Designing a minibinder against a CsoR family regulator from Pseudidiomarina

The target is a CsoR family transcriptional regulator, or one domain of it: MLMVSLPLELNMKHTVTPHSDILKTNLKQRLARIEGQVRGLQRLIENDTYCDDVLTQIASVQSALNGVAKKLLSQHMQTCVKQRLLAGDDAVLTELDTTIERLLKR

The starting design is a minibinder of 75 residues: DDLFELLIELVGIIVEVAAQKSKNESSETRERKAYEAVEKQLKFWAENGFLNNPEEYKELEAEAKKMIEEAKKAQ

Modelled complex:
Amino acid sequence: MLMVSLPLELNMKHTVTPHSDILKTNLKQRLARIEGQVRGLQRLIENDTYCDDVLTQIASVQSALNGVAKKLLSQHMQTCVKQRLLAGDDAVLTELDTTIERLLKR
Amino acid sequence: DDLFELLIELVGIIVEVAAQKSKNESSETRERKAYEAVEKQLKFWAENGFLNNPEEYKELEAEAKKMIEEAKKAQ
């Protein structure tokens, strides 16, 4: 089925796999915790909490979001990036480096 | 940190890919091509500000050597 059409070839890097569902569940759970942290920030602001304590919580939210980004990038590397490198498409390394720079570079 | 851990993982992918692309070549050629691919990427990262200090370069290089040596033993 997956190898019989032109759209299938164009979508191979987007094919859903069983471990993709497990990853989705984990990432959604992490995002749910982040959502709770953000709601906590709203309460801290509402209660006129000391600025440094609010900023510390903001930093925690940023760190948690970076963890989500790391897991997504790791999956992308193990699937799409690896496959493109095997096919001789080394341009994917430049694309990945650019993405990493935008999201995680210090 | 998260960036450095991703760079280590990418080094591992580069080593794995080099080994697969050269699977019909001698052990010595496979090892050489793996080192060449890794060194090219490490140089790029150092030149483009991905590394905080020279010690990170040395750490990535050491990890690559371990990965390449482990790949040799598995063969």
């Amino acid at each position: 089925m997956l190898m019989v059409s032109l759209p299938l070839e164009l979508n191979m890097k987007h094919t859903v796999t069983p471990h993709s569902d497990i990853l989705k569940t984990n990432l959604k759970q992490r995002l749910a915790r982040i959502e709770g942290q953000v709601r906590g920030l709203q309460r801290l602001i509402e209660n006129d909490t000391y600025c440094d304590d609010v900023l510390t919580q903001i930093a925690s939210v940023q760190s948690a979001l970076n963890g989500v980004a790391k897991k997504l990038l790791s999956q992308h590397m193990q699937t799409c990036v690896k496959q493109r490198l095997l096919a001789g498409d080394d341009a994917v390394l430049t694309e990945l480096d650019t993405t990493i720079e935008r999201l995680l570079k210090r | 940190d998260d960036l450095f851990e991703l760079l280590i993982e990418l080094v591992g992918i580069i080593v794995e890919v080099a080994a697969q692309k050269s699977k019909n070549e001698s052990s010595e050629t496979r090892e050489r091509k793996a080192y060449e691919a890794v060194e090219k990427q490490l140089k790029f990262w150092a030149e483009n500000g991905f590394l905080n200090n020279p010690e990170e370069y040395k750490e990535l290089e050491a990890e690559a050597k371990k990965m390449i040596e482990e790949a040799k033993k598995a063969q």

The site lies on the target's C-terminal helices. The binder's first helix lays L6, L10, I13 and V17 along a hydrophobic strip that includes target L73, M77, L85, L86, L93 and L96. Around it sit the target's basic K70, K82 and R106 and its acidic D97 and E101, the latter pair facing the binder's second helix and the following loop. All structures and binding effects here are computed predictions, not laboratory measurements. Every mutation is in the binder, and each variant is built on the running best and compared with it.

For L10F/F50Y, the predicted change in binding is a decrease. F10 keeps the leucine's contacts with target M77, L93 and L96 and also reaches I100. In the loop, Y50 hydrogen-bonds to the backbone of target D97 but gives up I100 and a backbone hydrogen bond to R106. Those losses may outweigh the gains, and the starting design stays.

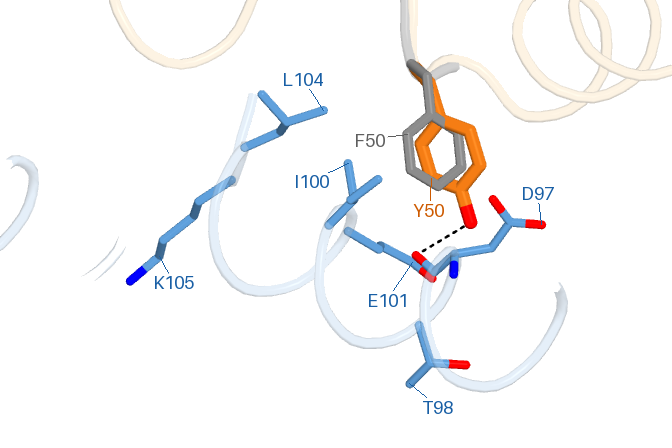
F50Y beside target D97, I100 and E101, with the old side chain in gray, the new one in orange and target residues in blue. The close-ups each come from a single predicted structure, whose polar contacts are dashed; a bond that most other predictions lack is treated as absent in the text.

According to the structural model, I13F/E16Q/F50D greatly decreases binding. No reliable pose emerges, so we can only reason from the old contacts. F13 adds bulk where isoleucine meets target M77, Q78 and K82, Q16 cannot keep the salt bridge to K82, and D50 brings negative charge toward D97 and E101. Any of these could be responsible.

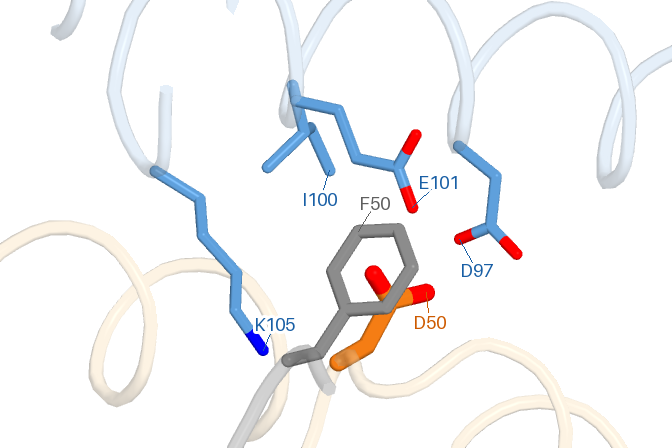
F50D near target D97, I100 and E101.

With I8G/F50R, predicted affinity improves. R50 forms salt bridges with target D97 and E101 and keeps the backbone hydrogen bond to R106, although binder Q41, W45 and N48 lose their hydrogen bonds to the target. Position 8 has no lasting contact before or after. Placing a positive charge beside acidic residues is thus the likelier explanation, though neither mutation is tested alone. Both are carried forward.

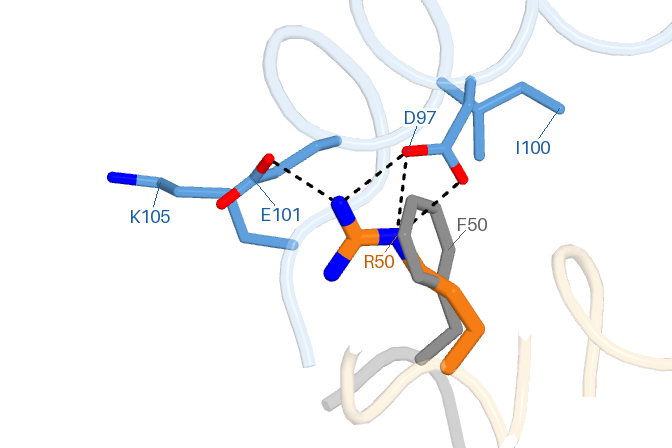
F50R near target D97, I100 and E101.

The W45K/N52Q variant is predicted to bind far more weakly than the running best, and its placement is uncertain. W45 only grazes target D97, while N52 hydrogen-bonds to R106. Losing that bond, or whatever support the tryptophan gives the binder's fold, might matter, but such modest contacts do not explain so large a drop.

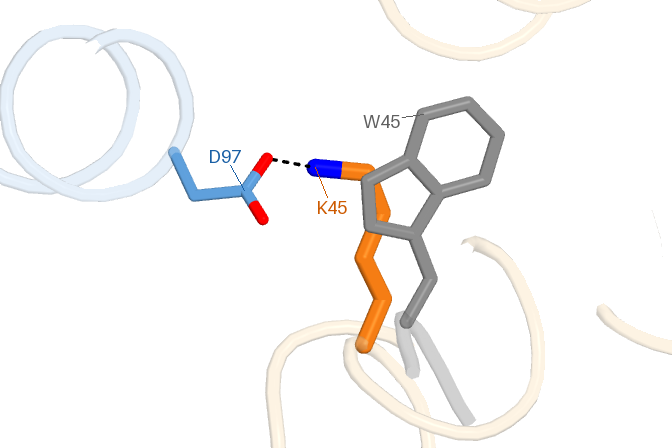
W45K near target D97.

Due to L3W/I13D/Q20F, the modelled interaction is severely undermined, leaving no dependable pose. D13 puts a carboxylate where a hydrophobic side chain covers target M77, and burying a charge is usually costly. The large rings replacing L3, beside target R106, and Q20, beside L86, may also be hard to accommodate.

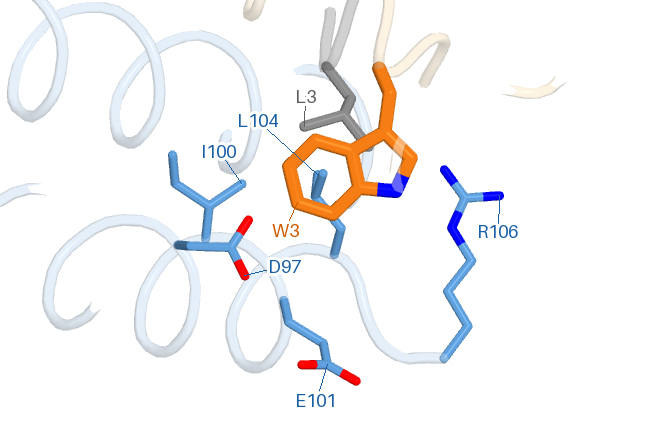
L3W near target L104 and R106.

For D1N/E9D, computed binding decreases. The neutral N1 loses the salt bridge to target R106. D9 keeps its charge but is one methylene shorter than glutamate, so it only brushes target S74 and M77 and no longer hydrogen-bonds to S74 or Q78. Reach appears to matter here, though the lost salt bridge may contribute too.

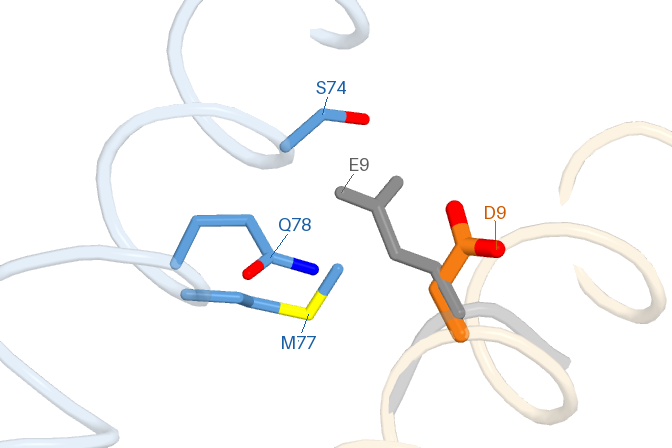
E9D near target S74, M77 and Q78.

The model has L10T/Q41N sharply reducing binding. The small, polar T10 makes only faint contact with target M77, L93 and L96, which leucine covers well. Position 41 stays at the fringe of target L93. Binder E9 and I13 also lose target Q78, and new contacts with L93 and L104 do not compensate. An underfilled hydrophobic patch is a plausible cause.

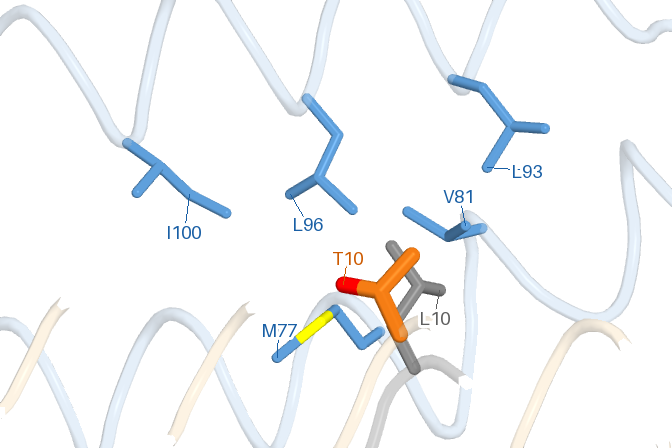
L10T facing target M77, L93, L96 and I100.

With L6F/E9R/Q41D, predicted affinity worsens greatly, and the binder finds no trustworthy position. F6 may crowd the space leucine occupies among target K70, L73, S74 and M77. R9 reverses the charge of the residue that hydrogen-bonds to S74 and Q78, and D41 adds an acid on the helix facing target D97. Their effects cannot be separated.

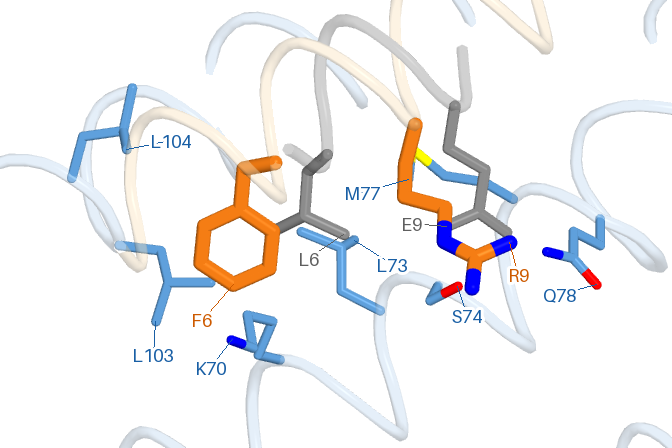
L6F and E9R near target K70, L73, S74, M77 and Q78.

The D1S/L3A/R50Y variant is expected to bind more weakly than the running best. Y50 still rests against target D97 and E101 but cannot form salt bridges with them. Target R106 loses its contacts with binder positions 1, 3, 50 and 56, as A3 meets L104 instead. The lost charge pairs probably outweigh the new contacts, which include a hydrogen bond from binder K21 to the backbone of target L85.

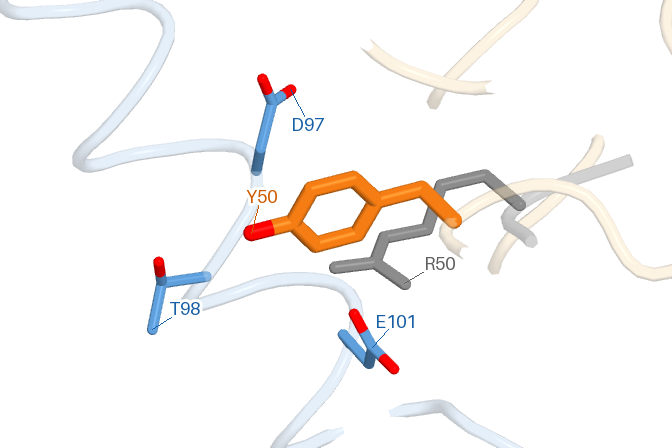
R50Y near target D97 and E101.

Due to L7R/A71Y, the predicted interaction is reinforced. L7 has no persistent contact, whereas R7 joins R50 in salt bridges to target D97 and E101. Position 71, on the binder's third helix, stays clear of the target, so the arginine is the more likely contributor. The gain comes even though binder D1 and E56 lose their salt bridges to target R106 and L3 trades R106 for L104. Both mutations enter the running best.

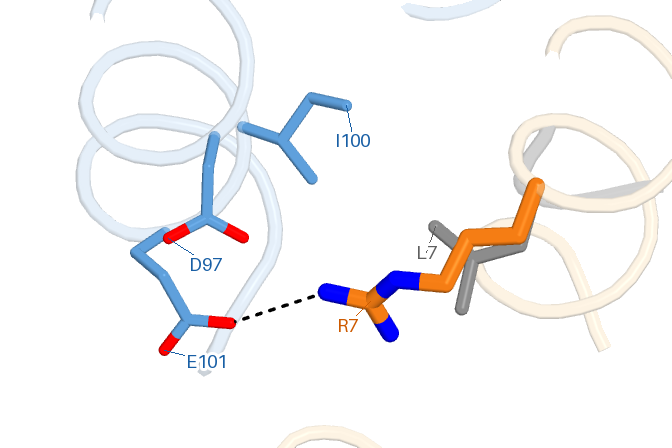
L7R near target D97, I100 and E101.

For E5L/I14P/R50K, the predicted change is a large decrease, with no convincing pose. L5 cannot keep the salt bridge to target K70. P14 falls in the middle of the binder's main contact helix, where proline's ring and missing backbone NH tend to cause a kink. K50 keeps its positive charge, and in this company says little about whether lysine could replace arginine.

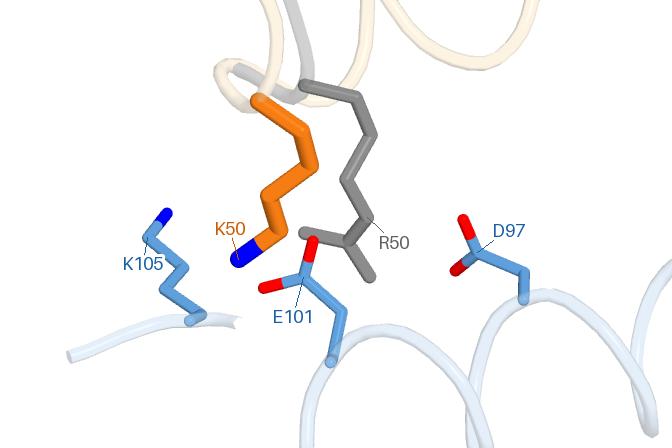
R50K near target D97 and E101, with the variant laid onto the earlier design's pose.

According to the model, R7K/V17R/R50H lowers binding substantially and leaves the pose unresolved. Both arginines serving target D97 and E101 change: lysine has fewer ways to hydrogen-bond, and histidine is shorter and mostly neutral. Meanwhile R17 puts a long, charged side chain where valine meets target L85 and L86. Either region could account for the loss.

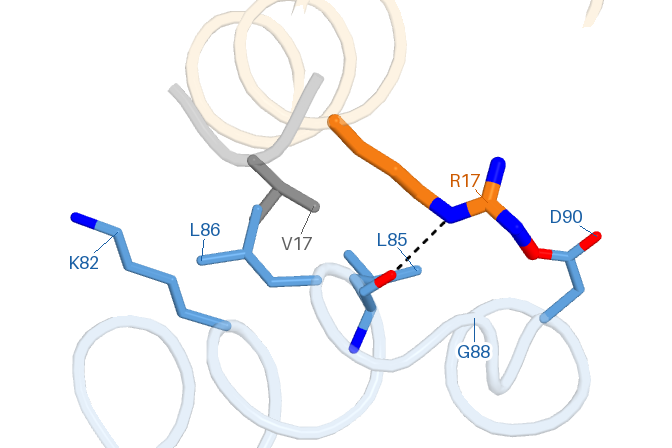
V17R near target K82, L85 and L86.

With L10F/N52D, predicted affinity worsens. F10 leaves target M77, keeps L93 and L96, and gains D97 and I100. D52, like the asparagine it replaces in this design, finds no regular partner. Binder L6 loses target S74, while I14, V17 and W45 gain contacts, so the contacts offer no clear reason for the decline.

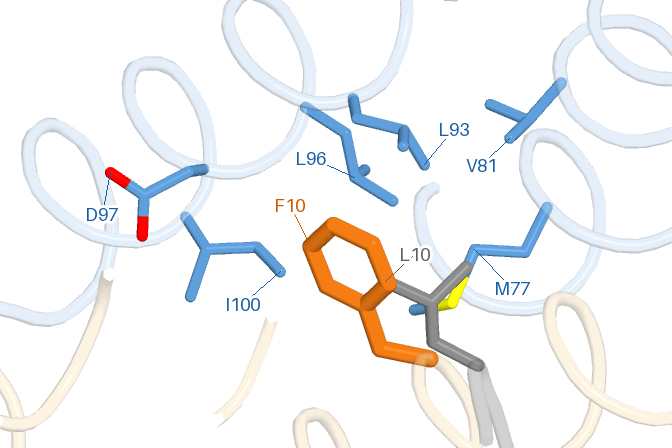
L10F among target M77, L93, L96, D97 and I100.

The L10A/G49T variant's computed binding is far weaker than that of the running best. A10 scarcely reaches target M77 and L96, and binder R7 loses its salt bridge to target E101. T49 touches E101, but replacing a loop glycine may strain the backbone. As with threonine, a small side chain at position 10 probably leaves the patch poorly filled.

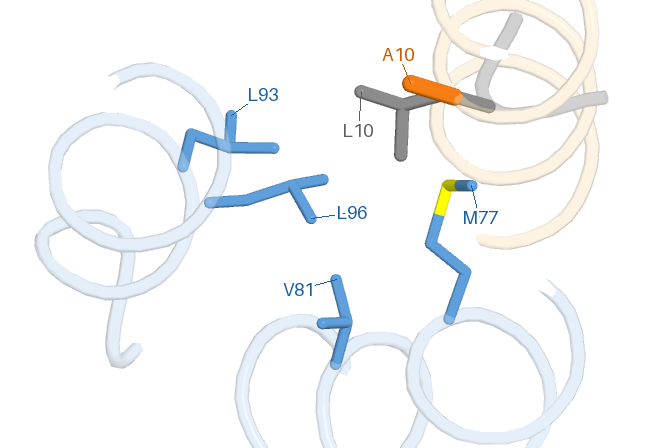
L10A facing target M77, L93 and L96.

Due to L3N/L10F/N52D, the modelled interaction is strengthened. Only L3N separates this from the weaker L10F/N52D variant, so it makes the difference in this setting. F10 has the same partners as in that variant, but N3 contacts target R106 as well as L104, and D52 now forms a salt bridge with R106. Binder L6 trades target K70 and S74 for I100 and L104, and R7 also meets I100. Perhaps the polar asparagine lets R106 settle beside the aspartate. All three mutations are carried forward.

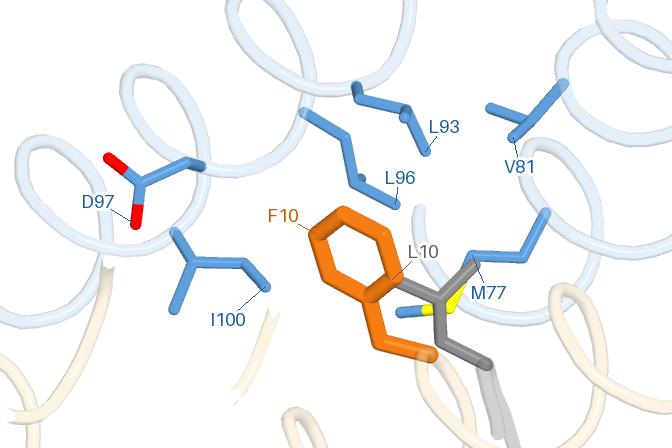
L10F with target M77, L93, L96, D97 and I100 around it.

For I13V/A19L/E39M, predicted binding is essentially unchanged. The shorter V13 retains target M77 and K82 but loses Q78, which binder E9 picks up through a hydrogen bond. Positions 19 and 39 stay out of the interface. A slightly smaller hydrophobic residue seems tolerable at position 13, but the running best stays as it is.

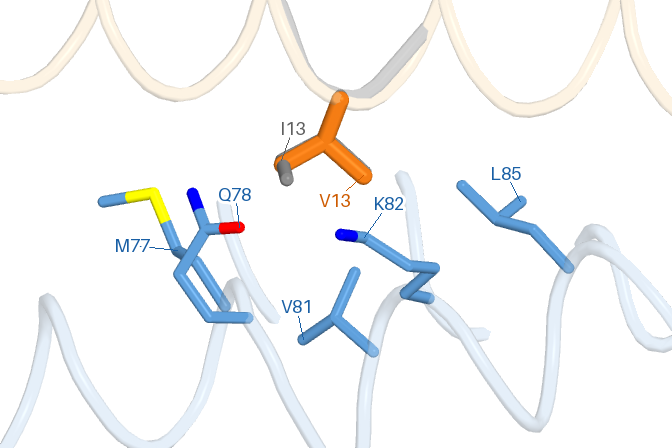
I13V near target M77, Q78 and K82.

According to the structural model, V17R/K21Q/F44M greatly decreases binding, and no pose can be trusted. V17 lies against target K82, L85 and L86, so arginine would bring charge to a hydrophobic spot beside a lysine. K21 also touches L86, and F44 only skims D97. Both variants containing V17R fare badly, which makes it a suspect, though it is never tested alone.

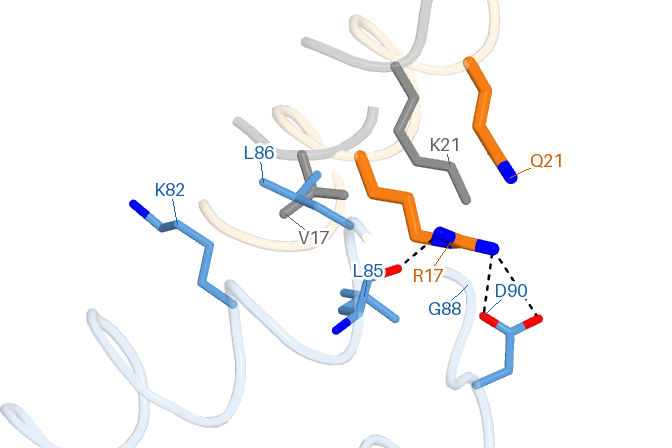
V17R and K21Q near target K82, L85 and L86.

The best design overall carries L3N/L7R/I8G/L10F/F50R/N52D/A71Y. It is predicted to bind far better than the starting design, and its interface is modelled with confidence.

Its sequence is: DDNFELRGEFVGIIVEVAAQKSKNESSETRERKAYEAVEKQLKFWAENGRLDNPEEYKELEAEAKKMIEEYKKAQ

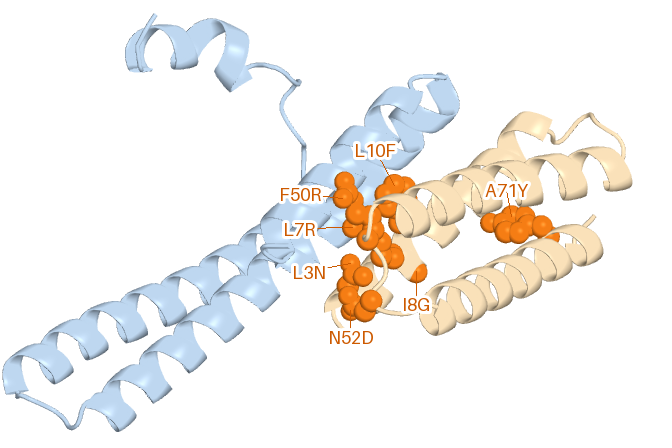
The whole final complex, with the target in pale blue, the binder in pale orange and side chains that differ from the start as orange spheres.

For this target, the predictions favor an unbroken helix with hydrophobic side chains at binder positions 6, 10, 13, 14 and 17, covering the strip from target L73 and M77 to L85, L86, L93, L96, I100 and L104. Position 10 appears to need bulk, either leucine or, together with N3 and D52, phenylalanine. Isoleucine or valine serves at 13.

Around that strip they favor matching charges: arginines at binder 7 and 50 for target D97 and E101, and acids at binder 2, 16 and 52 for target K70, K82 and R106 respectively. D52 finds its partner only with N3 present, and glutamate at 9 has the length to reach target S74. They disfavor small residues at 10, charge at 13 or 17, proline within the helix, and giving up the arginine at 50, although each of these warnings comes from variants with several mutations at once.